A proline sits beside a phenylalanine in a surface loop, two rings with helices and polar side chains around them. This is our site on the target, an aminoglycoside N6'-acetyltransferase from Luteococcus.

Target sequence: MELRATTFADAELVSSWVSSPEELLTFAGPKLHFPLDPQALLDTSLEGWQVRSLFFEGRLVGTGSFTLRDGAVHLGRLMVDPQRRGEGLGRVLVTELLEHARLHNPELARCLRATLNVASGNVAARRLYESLDFSVTGEEADHGRTWLAMTRALEPHASQSCL

Starting minibinder, 68 residues: SKEELERRMRELFERLAEEAGMSEENRRRMEKFVEKAIEYLVSKGDENAEEKFREQVERQIKYYKRQE

Folding the sequences together gives this model.
């Protein structure tokens, strides 16, 4: 498994995974328009996000993004290739993304929390995040959906051991 | 009709891609985006569907051309 900065070609493939406005809202929230513009996904970096592509055996299998938010590693726009679901790739994506974010970003390596938002109706994603020790810490209504804030504790990252 | 609108929108894509000199490879890569956009805009029943489609397609063609 390998995480790399998302290229335009990667974003094209991600766009092809999103088949409806409803799936887009679930994946990316309300700021992106259907059909998903690959460049709009990449332009998320203009808001301080880092957009990453997960590769297995040279093939794109997932995407995820992260940023620093409220002193936490905040994850978003997580998706696995729809034809590869059920293979445990979602767990790998979140695990690898957290490690990658903290390894390459000192501010994130110091964080003691990771956070994300998930639509309350996205049962599969909620179960995955709970299995990774995320728990619901809040909710809000937005764009006709209830969004759950989920939080997980993090231990100090090994890269930050200066003592 | 919706069928006539869809046909005009597909013809518009073909003309814009031709005028831009898009490679056949990039036209194929863009086809999924184009079909999704047509289906979505036609299903909304927006009287401005063709103009919105043109704007989306022209923007996408610029991005694909920049990748060549």

Nothing here is measured in a lab: a model computes every structure and judges every effect from the interface.

On the binder's second helix, R29 reaches target E12, while F33, K36, A37 and Y40 gather around target F34 and P35. On its third, Q60 meets target D37, and Y63, Y64 and Q67 lie against target F8. Each mutant is built on and compared with the baseline, the best design so far.

What happens with binder mutations F33->I and K36->F?

Prediction: binding is weaker, and the baseline stays. F33 rests on target P35, while K36 lies along F34 and P35 and hydrogen-bonds to the target backbone at S15, S16 and V18. A phenylalanine side chain cannot make those bonds, which may matter, but the mutant has no reliable placement and neither mutation can be singled out.

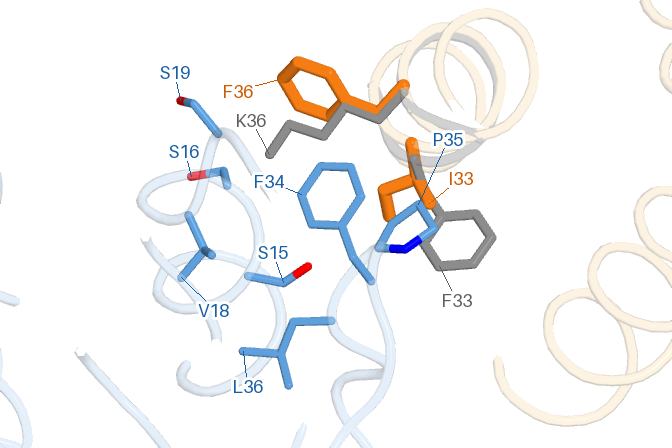
F33->I and K36->F overlaid on the baseline near target S15, S16 and P35, with old side chains gray, new ones orange and target residues blue. The close-ups each come from a single predicted structure, whose polar contacts are dashed; the discussion ignores those that don't recur across predictions.

How about R29->K with K36->L?

Prediction: this is a poorer predicted binder, so we drop it. Lysine keeps the charge with which R29 forms a salt bridge to target E12, though with a different reach, and leucine lacks the amino group that K36 offers the target backbone. Either could matter, since the model cannot place this mutant with confidence.

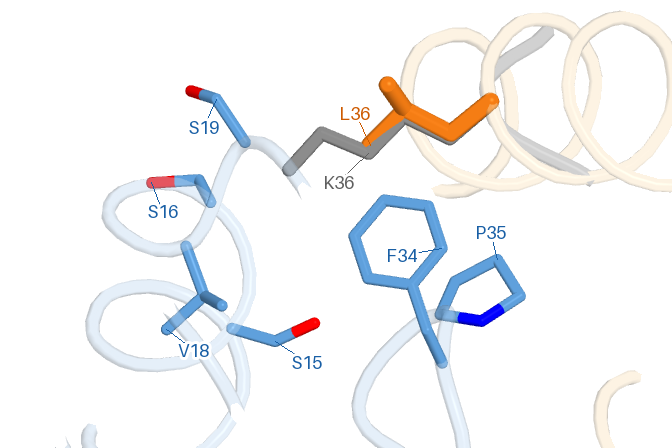
K36->L overlaid on the baseline near target S15, S16 and V18.

What does Y40->V do alone?

Prediction: affinity falls, and Y40 stays. Its ring lies against target P21 and F34. A short, branched valine probably cannot span that pair, although the mutant's position is too uncertain to tell.

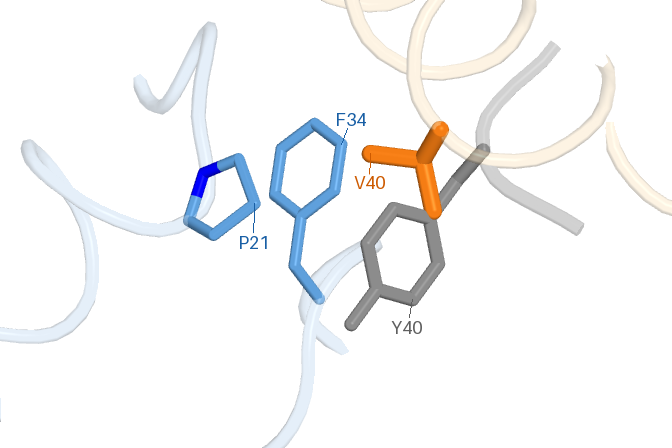
Y40->V beside target P21 and F34.

Suppose we combine F33->M and Y64->F?

Prediction: the mutant is less likely to bind, by the model, and is set aside. Methionine replaces the rigid ring on target P35 with a flexible chain. Y64 touches target F8 and hydrogen-bonds to E12, and phenylalanine lacks its hydroxyl. Both losses are plausible causes, with no dependable complex to decide between them.

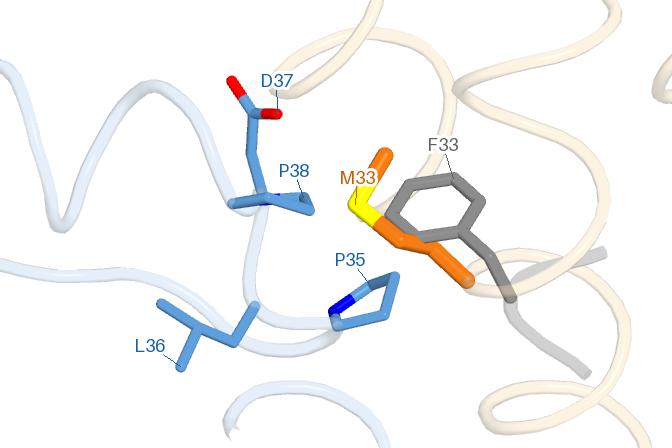
F33->M near target P35, L36, D37 and P38.

What would you expect from Q56->Y with Q67->R?

Prediction: binding is stronger, and both mutations enter the baseline. Q56 only grazes the target loop, whereas tyrosine settles on P35 and hydrogen-bonds to the backbone of L36. R67 keeps the contact with target F8 and adds a hydrogen bond to Q39. Meanwhile binder F33 trades target P35 for E12, S15 and P38, and binder K36 loses some contacts. Longer reach may help at either mutated position.

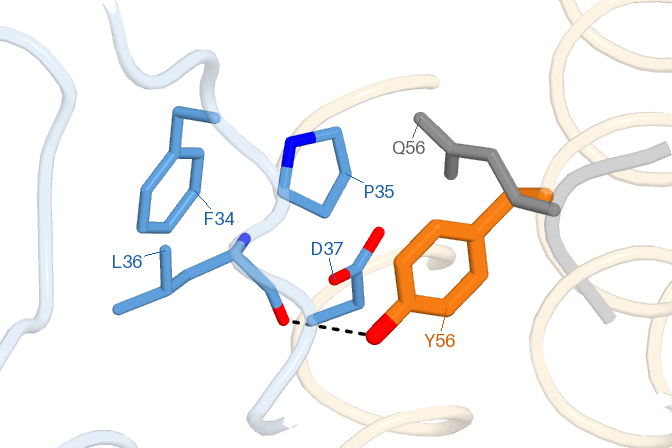
Q56->Y beside target F34, P35 and L36.

And Y64->G with R67->I?

Prediction: affinity falls sharply, so neither is kept. Glycine removes the ring lying on target F8 and E12 and tends to loosen a helix, while isoleucine cannot reproduce the hydrogen bond to target Q39. No trustworthy arrangement emerges, perhaps because this end of the binder loses its hold.

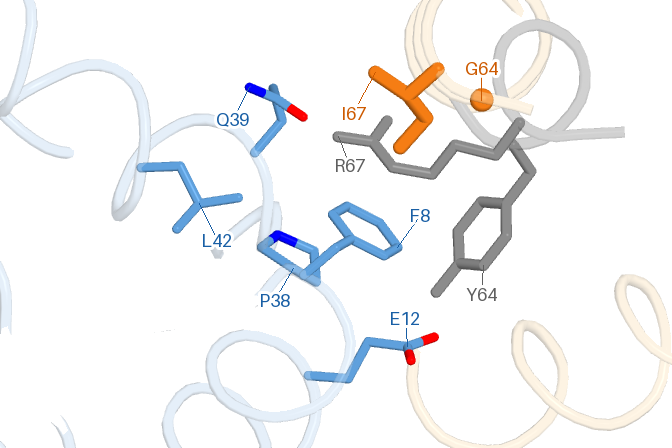
Y64->G and R67->I overlaid on the baseline near target F8, E12 and Q39.

How does Q60->D fare?

Prediction: it is a far poorer predicted binder and is discarded. Q60 lies against target D37, so aspartate would put one negative charge near another. Repulsion is a reasonable inference, though the model offers no firm complex to inspect.

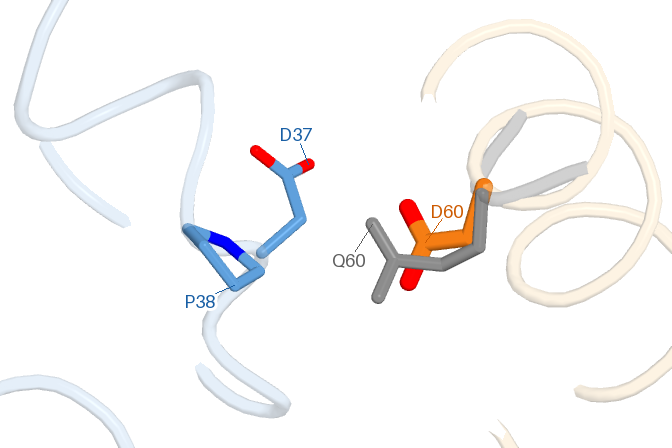
Q60->D overlaid on the baseline near target D37 and P38.

What follows from A37->V?

Prediction: binding is much weaker, and the baseline is unchanged. The methyl group of A37 touches target P35. Valine branches close to the backbone and suits helices less well, so it may fit badly in this setting. With the mutant's placement unresolved, contacts cannot confirm that.

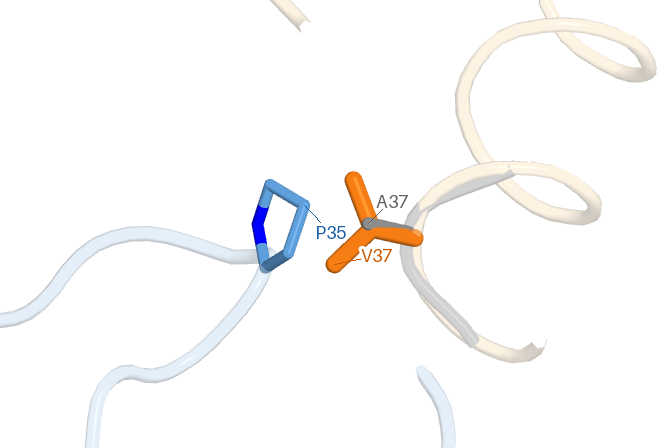
A37->V overlaid on the baseline beside target P35.

What about A37->I with Q60->L?

Prediction: affinity rises greatly, giving a new baseline. I37 touches target F34 as well as P35, and L60 rests on P35 where glutamine lay against D37. The whole binder shifts: its Y56 reaches target F34, its R59 hydrogen-bonds to that residue's backbone, and its Y40 exchanges target F34 for S20. Covering the loop's two rings with hydrocarbon plausibly helps, but the credit belongs to the pair. Position 37 can evidently hold a larger side chain, at least alongside L60.

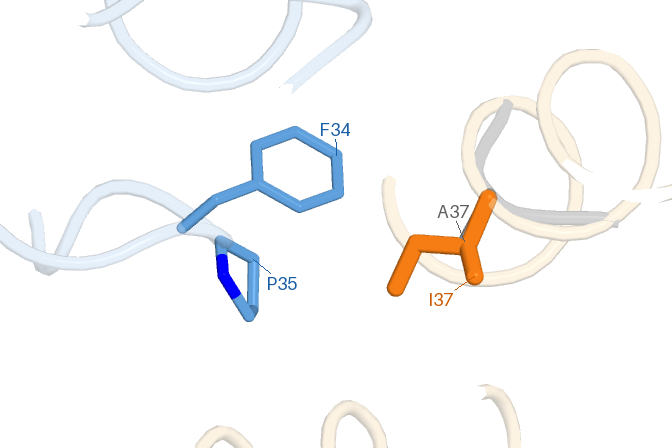
A37->I beside target F34 and P35, with the old binder overlaid on the new pose.

Where do K32->N and Y63->R take us?

Prediction: to a design far less likely to bind, by the model, which we leave behind. Asparagine gives up the contact of K32 with target S16. Y63 now lies on target P35 and D37 and hydrogen-bonds to the P35 backbone. Arginine keeps that bond and gains a salt bridge to D37, but stops packing against the proline. Binder I37 also loses target P35, and binder Y64 loses target E12. These losses seem to outweigh the new charge pair.

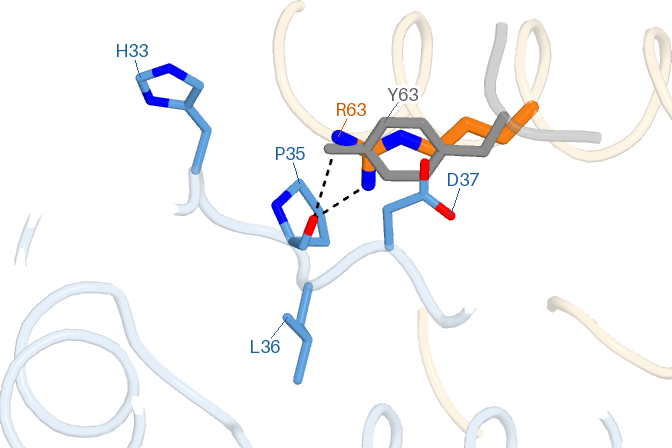
Y63->R near target H33, P35 and D37.

What if Y63->R comes with E35->G instead?

Prediction: binding is weaker, and the baseline holds. Binder position 35 has no lasting contact with the target before or after. R63 again pairs with target D37, while both it and binder R59 cease to pack against target P35. Uncovering the proline may be the cost, or glycine may destabilize the second helix.

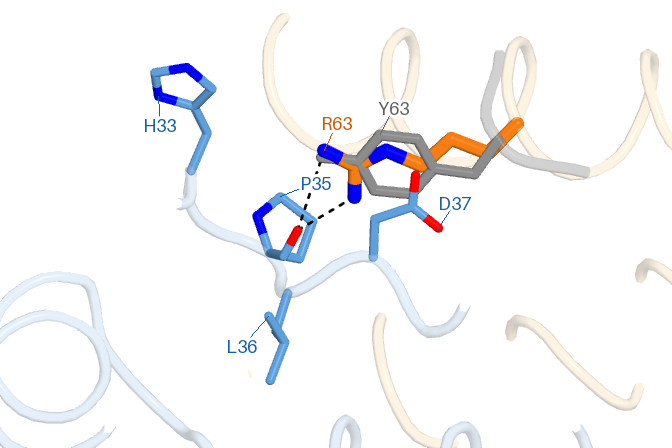
Y63->R beside target P35, L36 and D37.

What does F33->I do on its own?

Prediction: it makes a better predicted binder and joins the baseline. Phenylalanine touches target S15 and P38, whereas isoleucine sits on S15 and S16. Binder K32 gains target L13, binder R59 reaches target H33, and binder Y63 hydrogen-bonds to that histidine's backbone. The smaller side chain may let its neighbors settle closer. Our first mutant also carries I33, but with F36 and in a different background, so its outcome cannot be read as a verdict on isoleucine.

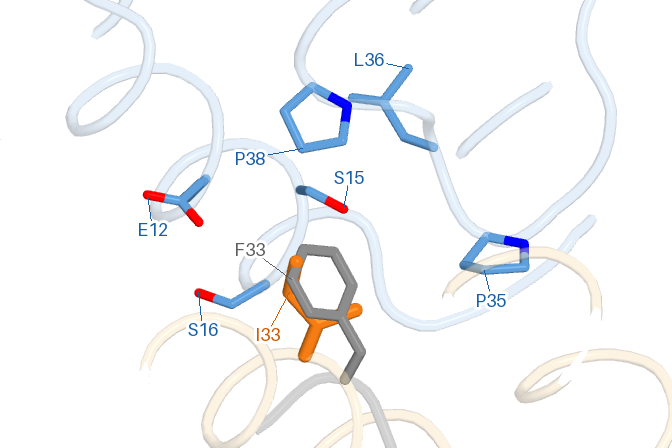
F33->I near target S15, S16 and P38.

How do Y40->D and Y56->I work out together?

Prediction: affinity falls steeply, and both tyrosines stay. Y40 covers target S19, S20 and P21. Aspartate loses that packing and sits near the like charge of target E22, although binder K44 gains a salt bridge there. I56 still touches target F34 and P35, so position 40 is the likelier cause, though the pair cannot prove it.

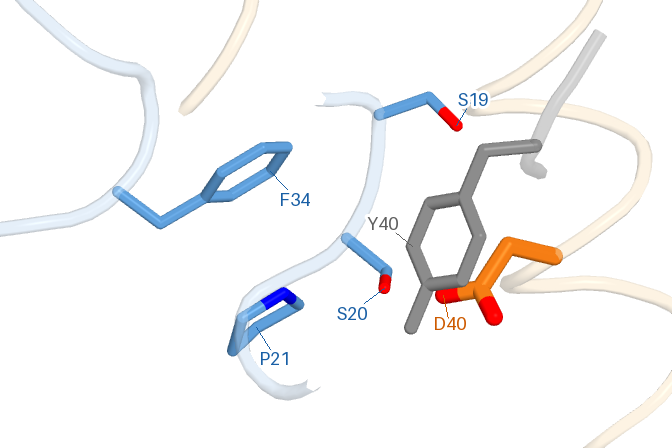
Y40->D near target S19, S20 and P21.

Now what of K32->Q with I33->L?

Prediction: this mutant is less likely to bind, by the model, and is not carried forward. Glutamine adds a hydrogen bond to target S16 but lacks lysine's contact with L13. Leucine touches the same target serines as isoleucine, yet binder R59 and Y63 lose their contacts with target H33. Side-chain shape here may influence how the neighboring helix sits.

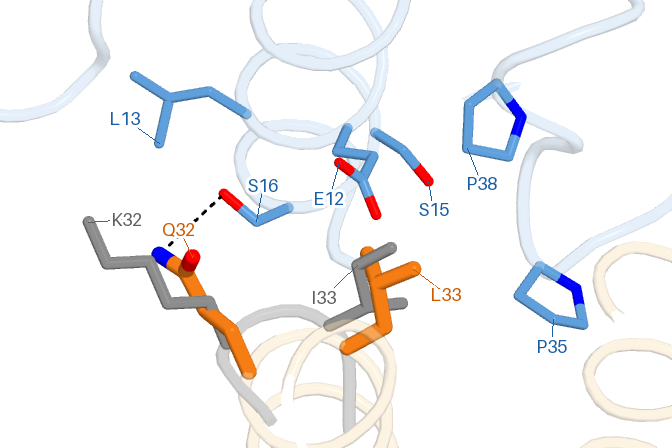
K32->Q and I33->L near target L13, S15 and S16.

What happens when E39->S accompanies Y63->R?

Prediction: binding is much weaker, so we keep the baseline. Neither residue at binder position 39 steadily engages the target. R63 forms its salt bridge with target D37, but loses tyrosine's packing on P35 and its backbone hydrogen bonds to H33 and P35. Binder R59 comes off both as well. Every mutant carrying R63 fares worse, which suggests that the ring matters, although this mutation never appears alone.

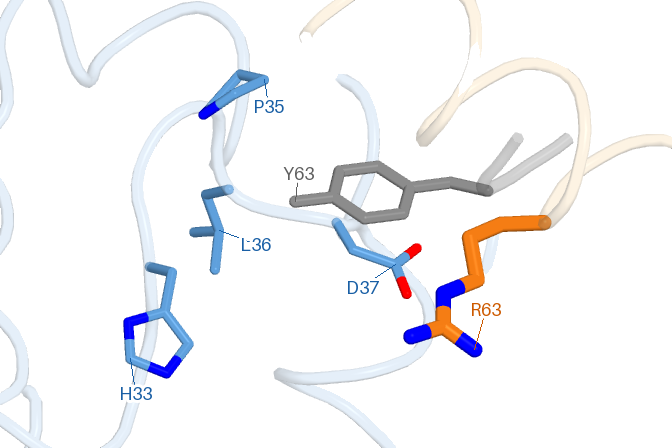
Y63->R alongside target H33, P35, L36 and D37.

And what does I37->V do?

Prediction: affinity falls, and I37 stays. Valine still touches target F34 and P35, but binder R59 and Y63 no longer pack against P35, and Y63 loses its bond to the target H33 backbone. Isoleucine's extra carbon may set the spacing that lets the third helix meet the loop.

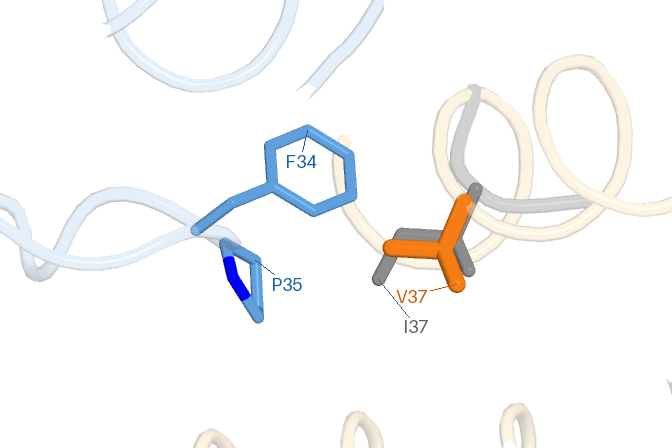
I37->V beside target F34 and P35.

The best design overall carries F33->I, A37->I, Q56->Y, Q60->L and Q67->R. It is a far better predicted binder than the start, with a confidently modelled interface.

Final sequence: SKEELERRMRELFERLAEEAGMSEENRRRMEKIVEKIIEYLVSKGDENAEEKFREYVERLIKYYKRRE

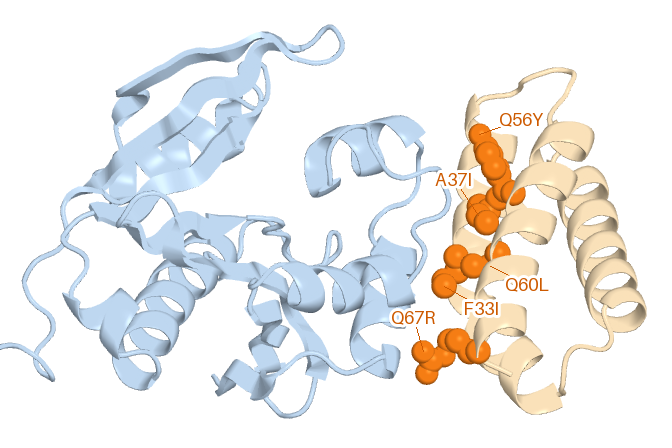
The final complex, with the target pale blue, the binder pale orange and side chains that differ from the start as orange spheres.

So what does this target want? The predictions favor a nonpolar enclosure for its F34 and P35, built from aliphatic side chains at binder positions 37 and 60 and tyrosines at 56 and 63, with binder R59 and Y63 hydrogen-bonding to the loop's backbone. Beside it, they favor the binder's Y40 ring over target S19 to P21, and binder I33, flanked by the long K32 and K36, around target S16. At target F8, they favor binder R29, Y64 and R67, which combine packing with polar bonds to target E12 or Q39.

They disfavor aspartate at binder positions 40 and 60, near the target's acidic E22 and D37, and valine at binder 37 or 40. Less certainly, since the evidence comes from paired mutations, they disfavor removing the hydrogen-bonding groups of binder K36, Y64 and R67, or trading the Y63 ring for a salt bridge.